Target sequence: MFREVLGFLAADGWPVAPDSFDGVPCIRTRFIGTDDAWDCRARPYDPFGQLAFESVLPLTVGPEQLDAVTQLAVRANWRLLTGAFQLDLDSGELVFRTMVFLSDGVELPEPLCRGLVYSNVLTVDRCLTEFKAAAAGDDPLQAYERLAL

Starting binder sequence: NRRRNGYDMSEEAWREEAKEAIEVLLELDEVPDQTIRFFLESVEENVTEPDPVLAELVARLRARLQ

Computed backbone of the complex, before any changes:
Amino acid sequence: MFREVLGFLAADGWPVAPDSFDGVPCIRTRFIGTDDAWDCRARPYDPFGQLAFESVLPLTVGPEQLDAVTQLAVRANWRLLTGAFQLDLDSGELVFRTMVFLSDGVELPEPLCRGLVYSNVLTVDRCLTEFKAAAAGDDPLQAYERLAL
Amino acid sequence: NRRRNGYDMSEEAWREEAKEAIEVLLELDEVPDQTIRFFLESVEENVTEPDPVLAELVARLRARLQ
């Protein structure tokens, strides 16, 4: 899966570089959205036939807004068909993760890789303004009502 | 940063992953110049002591640029 994802990102004009997460090799990349840009990573997990794509949202949630951002994330996740917002309550880092599973020996089809990547970054692009608002102290219910999911 | 909690890739490991990545890029018919330039800049940022194999792969990738 590493080769197929790297090939997809490179052919589609994404910046790519080696990186690691939790001691496992991954691909670092970056998306330029409507109003901001953010780092992403593609993480293959060969033993389990898993591939995750993760957007690291360009914000850090302070202690006073953890509850508000948690509320927004939980409500947004309920409406999503795929992927989930994940908040690290210790660091305030907010990530959006999409994932696919493939059977042994199955190559990652290009349309599936495209869906993994673009469903991720386009969802983040639609939601980022409201997650920034909640992280800045706005009412999470009002932020949720404004979400364009 | 959470990914800095003892999970950083050594320069040696980074070089080995870079070699594999370049081999994939070289197998592709077309890779946009900006993708190649970004990758090469990342090599310069992460590698202080290139080995001969990486140096050759870098040269082949750079030759793809217009």
């Amino acid at each position: 899966m590493f080769r197929e994802v790297l090939g997809f990102l490179a052919a589609d004009g994404w910046p790519v570089a080696p990186d690691s997460f939790d001691g496992v090799p991954c691909i670092r990349t970056r998306f330029i959205g409507t109003d901001d840009a953010w780092d992403c990573r593609a993480r293959p997990y060969d033993p389990f036939g898993q591939l995750a794509f993760e957007s690291v949202l360009p914000l850090t949630v302070g202690p006073e807004q953890l509850d508000a951002v948690t509320q927004l994330a939980v409500r947004a996740n309920w409406r999503l068909l795929t992927g989930a917002f994940q908040l690290d309550l210790d660091s305030g880092e907010l990530v959006f993760r999409t994932m696919v599973f493939l059977s042994d020996g199955v190559e990652l089809p290009e349309p599936l890789c495209r869906g993994l990547v673009y469903s991720n970054v386009l969802t983040v692009d639609r939601c980022l303004t409201e997650f920034k608002a909640a992280a800045a102290g706005d009412d999470p219910l009002q932020a949720y009502e404004r979400l364009a999911l | 940063n959470r990914r800095r909690n003892g999970y950083d890739m050594s320069e040696e490991a980074w070089r080995e992953e870079a070699k594999e990545a370049i081999e994939v890029l070289l197998e592709l018919d077309e890779v946009p110049d900006q993708t190649i330039r970004f990758f090469l800049e990342s090599v310069e940022e992460n590698v202080t002591e290139p080995d001969p194999v990486l140096a050759e792969l870098v040269a082949r990738l750079r030759a793809r640029l217009q």

The target was a putative sensory transduction regulator from Actinomycetes, possibly a single domain of it, and the binder was a 66-residue minibinder. The site ran from a target helix (F2, R3, L6, G7, A10, A11) through a loop (G13 to V16) into a strand (A17 to F21), with P25, R28 and R41 nearby. The binder's first helix lay against the target helix and P18, its second helix covered the loop, and its N-terminal loop reached toward target D19 and S20.

Every structure and binding effect described here was computed, and none was measured. Each step was compared with the baseline, the best design up to that point. Substitutions always refer to the binder.

## Step 1: R3P, E20A and F38L

Together, R3P, E20A and F38L made predicted binding much weaker. In the N-terminal loop, binder R3 had formed a salt bridge with target D19, which proline could not replace. In the first helix, alanine gave up the contact E20 had made with target F2. In the second, leucine kept target P15 but lost V16. The binder also shifted, and its T35 lost a backbone hydrogen bond to target G13. No single substitution could be blamed, and the baseline stayed.

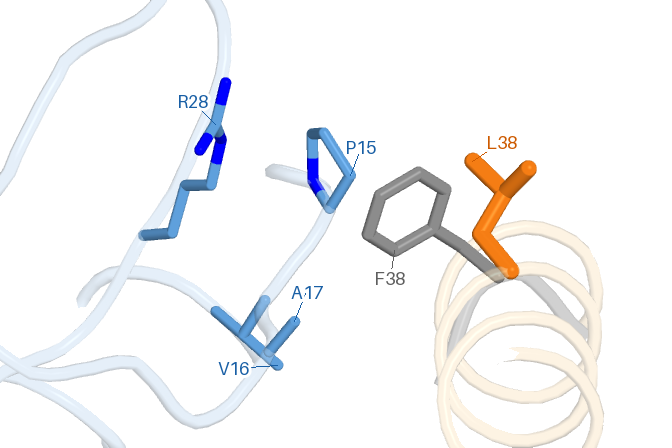
F38L beside target P15, V16, A17 and R28, with the old side chain in gray, the new one in orange and target residues in blue. In every panel, a dashed line is a polar contact in that particular model; the text counts only contacts that most of the models share.

## Step 2: Y7F

With Y7F, the modelled association was on par with the baseline. This loop tyrosine had only brushed target S20, D22 and G23, and phenylalanine brushed S20 alone. Binder E20 also left target F2. The hydroxyl apparently contributed little in this setting, and Y7 was retained.

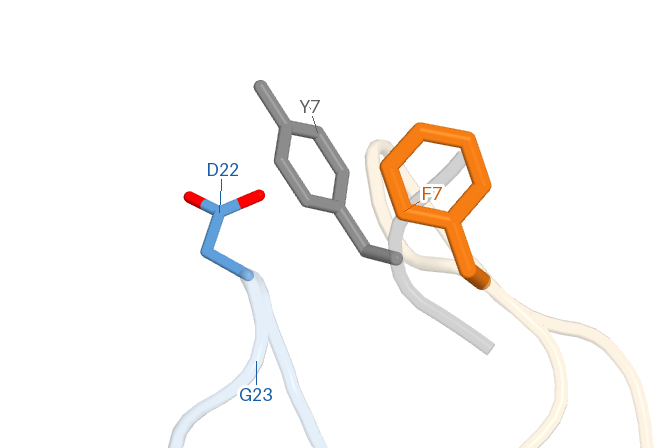
Y7F with target D22 and G23.

## Step 3: D8E, V31I and F39Y

For D8E, V31I and F39Y, the computed verdict was strongly unfavorable. Binder D8 had grazed target S20, V31 had rested on target A10, and F39 had covered target V16, A17 and P18. Each substitution added bulk, but the variant could not be placed reliably on the target, so there were no new contacts to explain the result. All three were dropped.

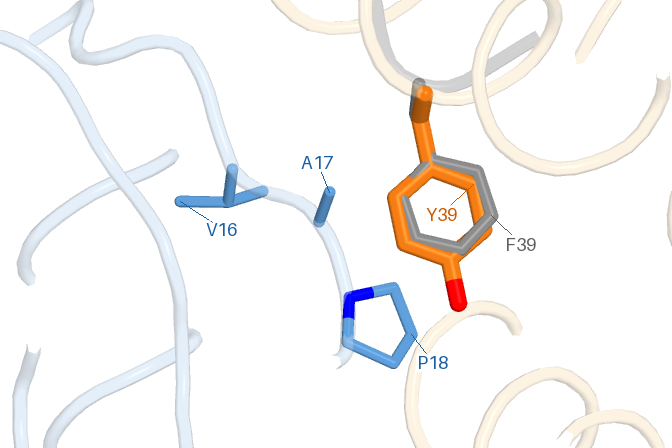
F39Y with target V16, A17 and P18.

## Step 4: Y7T, W14L and F38V

Y7T, W14L and F38V were flagged for a large predicted loss of affinity. Threonine made no lasting contact. In the first helix, leucine still lay against target P18 but could not donate tryptophan's hydrogen bond to its backbone. Valine reached target P15 but not V16, and binder T35 again lost its bond to target G13. Shrinking three aromatic residues at once probably removed too much packing, despite some new contacts elsewhere. The baseline was unchanged.

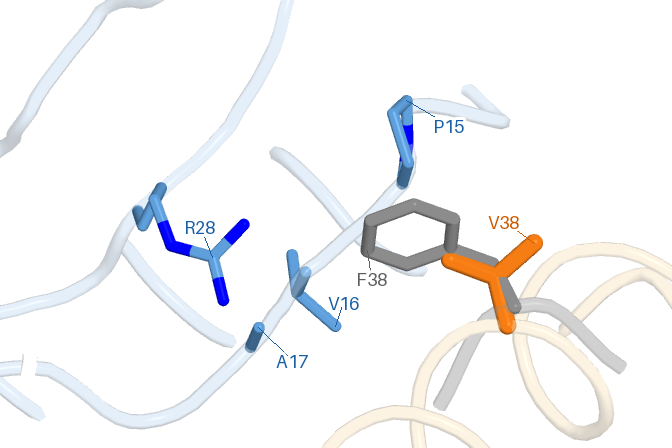
F38V with target P15, V16, A17 and R28.

## Step 5: F39L

F39L made predicted binding stronger. Phenylalanine had pressed on target V16, A17 and P18, whereas leucine touched them only lightly. Meanwhile, binder F38 gained target A17, and binder L25 settled on target A10. The smaller side chain may have let both helices seat better, a reminder that a residue can make good contacts while hindering its neighbors. F39L entered the baseline.

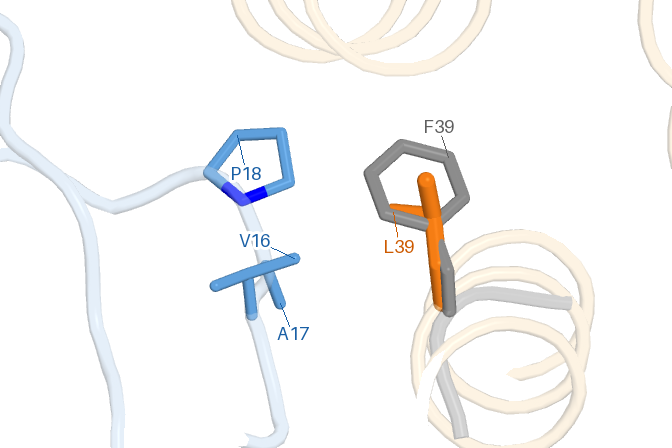
F39L with target V16, A17 and P18.

## Step 6: E17L and P52A

The binder carrying E17L and P52A was favored over the baseline in the prediction. E17, in the first helix, had held a charged side chain against target P18 and P25. Leucine kept both and added target F2, a plausible match of nonpolar surfaces. Binder A21 gained target L6, binder L28 gained target A10, and binder E23 replaced E20 in a salt bridge with target R3.

Position 52, in the third helix, made no lasting target contact before or after, although removing a proline can steady a helix. The two effects were not separated, and both substitutions were carried forward.

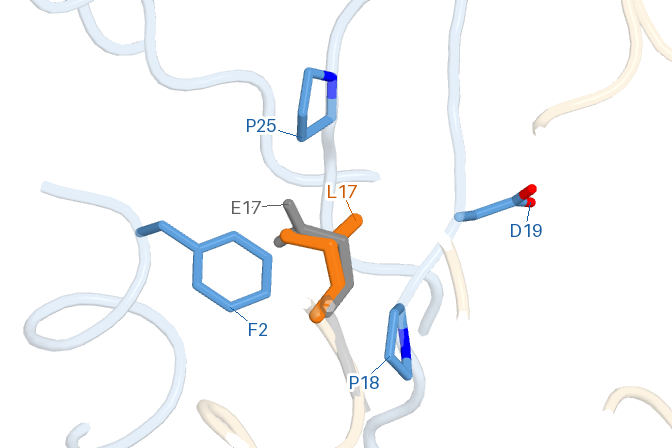
E17L with target F2, P18, D19 and P25.

## Step 7: R4I, E23D and T35Y

The predicted verdict on R4I, E23D and T35Y was neutral. Binder R4 had made no lasting contact, while isoleucine met target F21 and its backbone bonded to target D22. Aspartate preserved the salt bridge with target R3. In the second helix, tyrosine spread over target G13, W14 and P15, but gave up threonine's contact with A10 and its hydrogen bond to the W14 backbone. Binder A21 and L25 also left the target helix. Gains and losses may have cancelled, and none of the substitutions was kept.

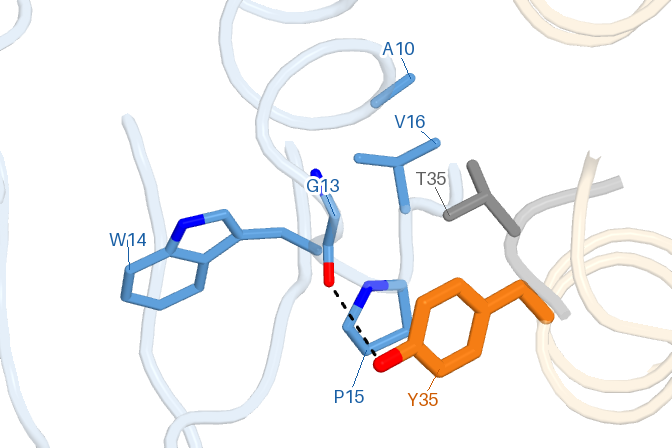
T35Y with target A10, G13, W14, P15 and V16.

## Step 8: V24L

V24L drew a flag for a large drop in predicted affinity. Valine, in the first helix, had fitted against target R3 and L6. Leucine kept these and reached target G7, but the salt bridge between binder E23 and target R3 disappeared. The likely reading was that the gap between the helices had little room for a longer side chain. V24 stayed.

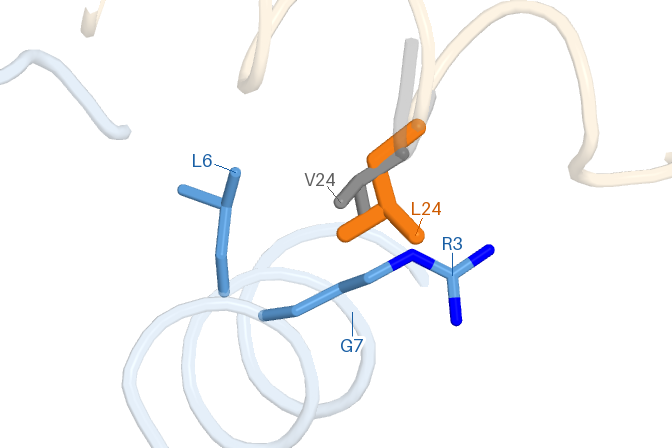
V24L with target R3, L6 and G7.

## Step 9: F38L

F38L, now on its own, made modelled binding weaker. The baseline phenylalanine spanned target P15, V16, A17 and R28, and leucine reached all but R28. Binder A21 and L25 also lost their hold on the target helix, although binder M9 and E20 found new contacts. The broad, flat ring probably covered this surface better and helped position the rest of the binder. F38 was retained.

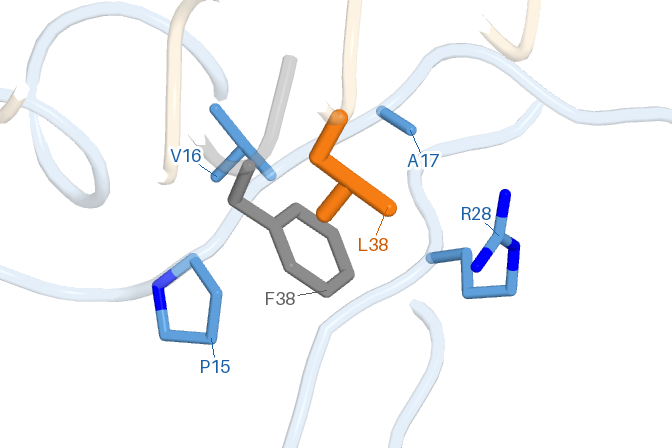
F38L with target P15, V16, A17 and R28.

## Step 10: A18F

With A18F, the predicted association matched the baseline. Alanine, in the first helix, had only grazed target P18, and phenylalanine lay firmly against it. Binder W14 and L17 already covered that proline, so further packing may have added little. A18 stayed.

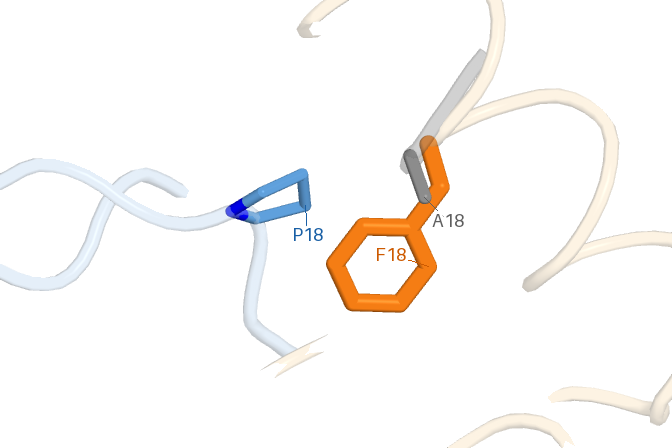
A18F with target P18.

## Step 11: N5Y, Y7F and L17M

For N5Y, Y7F and L17M, the computed verdict was unfavorable. Binder N5 had brushed target D22, while tyrosine reached target F21 and E93. Y7F lost the contact with target G23. Methionine kept all of leucine's partners and added target D19, and elsewhere binder L28 left target A10. Methionine's flexibility could have carried a cost, but the contacts did not clearly explain the decline. The set was discarded.

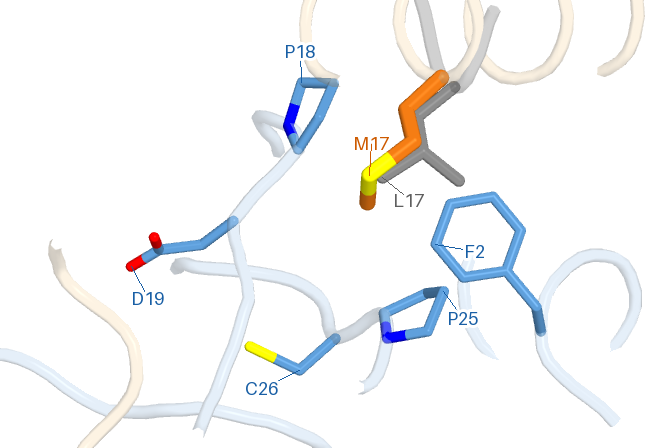
L17M with target F2, P18, D19, P25 and C26.

## Step 12: L17F and F38V

L17F and F38V were flagged for a large predicted fall in affinity. At position 17, the ring kept target F2 and P18 but traded P25 for A17. At position 38, valine held only target P15, abandoning V16, A17 and R28. Binder S42 also lost its hydrogen bond to target R28. Given step 9, the small valine was a likely contributor, although L17F may have shared the cost. Neither was kept.

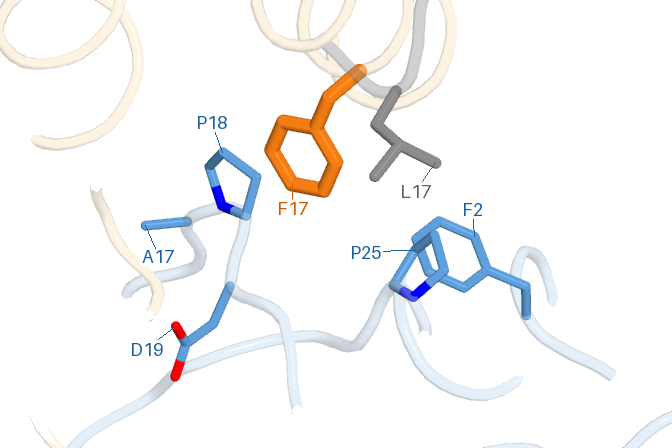
L17F with target F2, A17, P18, D19 and P25.

## Step 13: N5P, W14Y and S42D

N5P, W14Y and S42D made predicted binding stronger. In the second helix, S42 had hydrogen-bonded to target R28. Aspartate formed a salt bridge with that arginine and also rested on target A17. Tyrosine kept tryptophan's packing on target P18 without its backbone hydrogen bond, and proline grazed target F21 where asparagine had grazed D22. Binder L28 gained target G7, while binder L17 left target F2 and binder F38 left target R28.

The new charge pair was an appealing explanation, but S42D was never tested alone. All three substitutions joined the baseline.

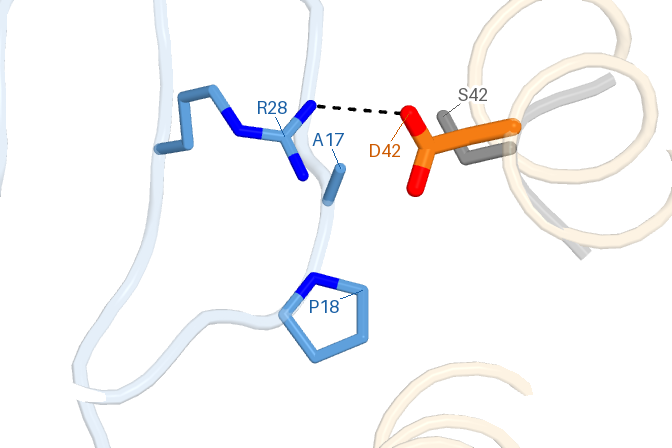
S42D with target A17, P18 and R28.

## Step 14: A18M and V24W

The binder carrying A18M and V24W was strongly disfavored relative to the baseline in the prediction. Methionine made firmer contact with target P18 than alanine had. Tryptophan kept target R3 and L6 and added a hydrogen bond to the R3 backbone. However, binder Y14 left target P18, binder A21 left target L6, and binder E23 lost its salt bridge with target R3. Since bulk had been tolerated at position 18 but not at 24, crowding by V24W was the likelier cause. Both were dropped.

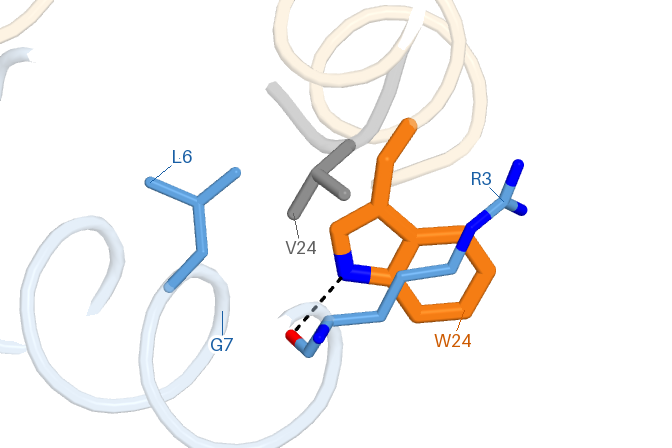
V24W with target R3, L6 and G7.

## Step 15: R4Q

The predicted verdict on R4Q was neutral. In the baseline, binder R4 sat near the like charge of target R41. Glutamine removed that pairing and made no lasting contact of its own. Any repulsion was probably weak, as it can be in a loop open to water. R4 stayed.

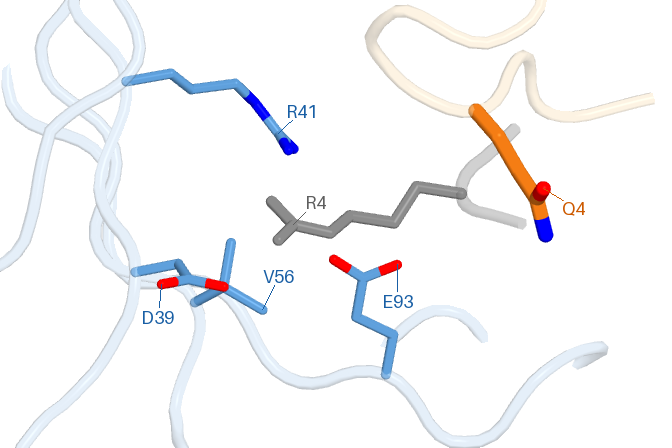
R4Q with target D39, R41, V56 and E93.

## Step 16: R4Y

R4Y was flagged as having no apparent effect on predicted affinity. Tyrosine also removed the positive charge near target R41, and it rested on target F21. As with isoleucine in step 7, reaching F21 came with no net gain, suggesting that this position was peripheral. R4 was retained.

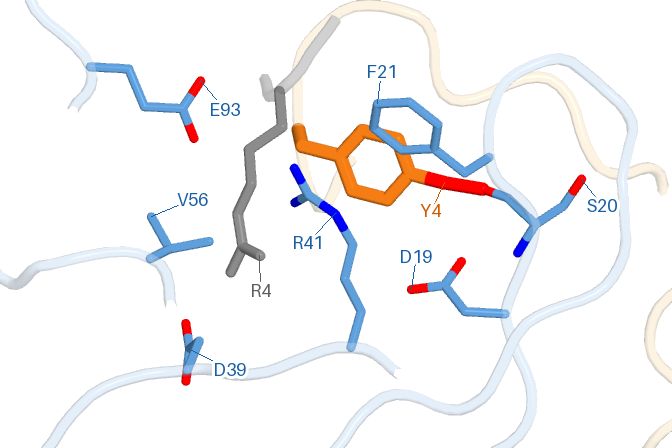
R4Y with target D19, S20, F21, D39, R41, V56 and E93.

## The final design

The best design came from step 13 and carried N5P, W14Y, E17L, F39L, S42D and P52A. Its predicted binding was far better than that of the starting binder, and its interface was modelled with confidence.

Final binder sequence: NRRRPGYDMSEEAYRELAKEAIEVLLELDEVPDQTIRFLLEDVEENVTEPDAVLAELVARLRARLQ

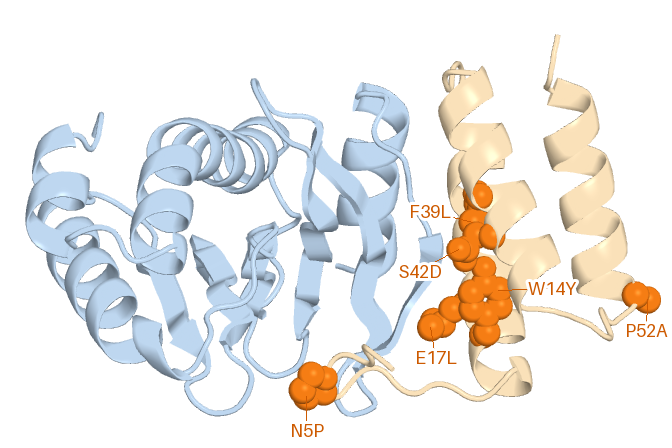
The whole final complex, with the target in pale blue, the binder in pale orange and side chains that differ from the start as orange spheres.

## What the target wanted

Against the target helix, the predictions favored a compact valine at binder position 24, flanked by nonpolar A21, L25 and L28. Acidic binder E23 and E27 paired with target R3. Larger side chains at 24 were best avoided, even when they added contacts.

Along the target loop and strand, the predictions favored the aromatic ring of binder F38 over smaller aliphatic residues, but leucine over phenylalanine next door at 39. Binder T35 supplied hydrogen bonds to the backbone of target G13 and W14. The best design also placed Y14 and L17 on target P18 and an acid, D42, opposite target R28, although each of these arrived alongside other substitutions.

Extra packing from binder positions 4 and 18, or removal of the charge at 4, brought no predicted benefit. Overall, the predictions favored side chains sized to let both binder helices sit closely on the target.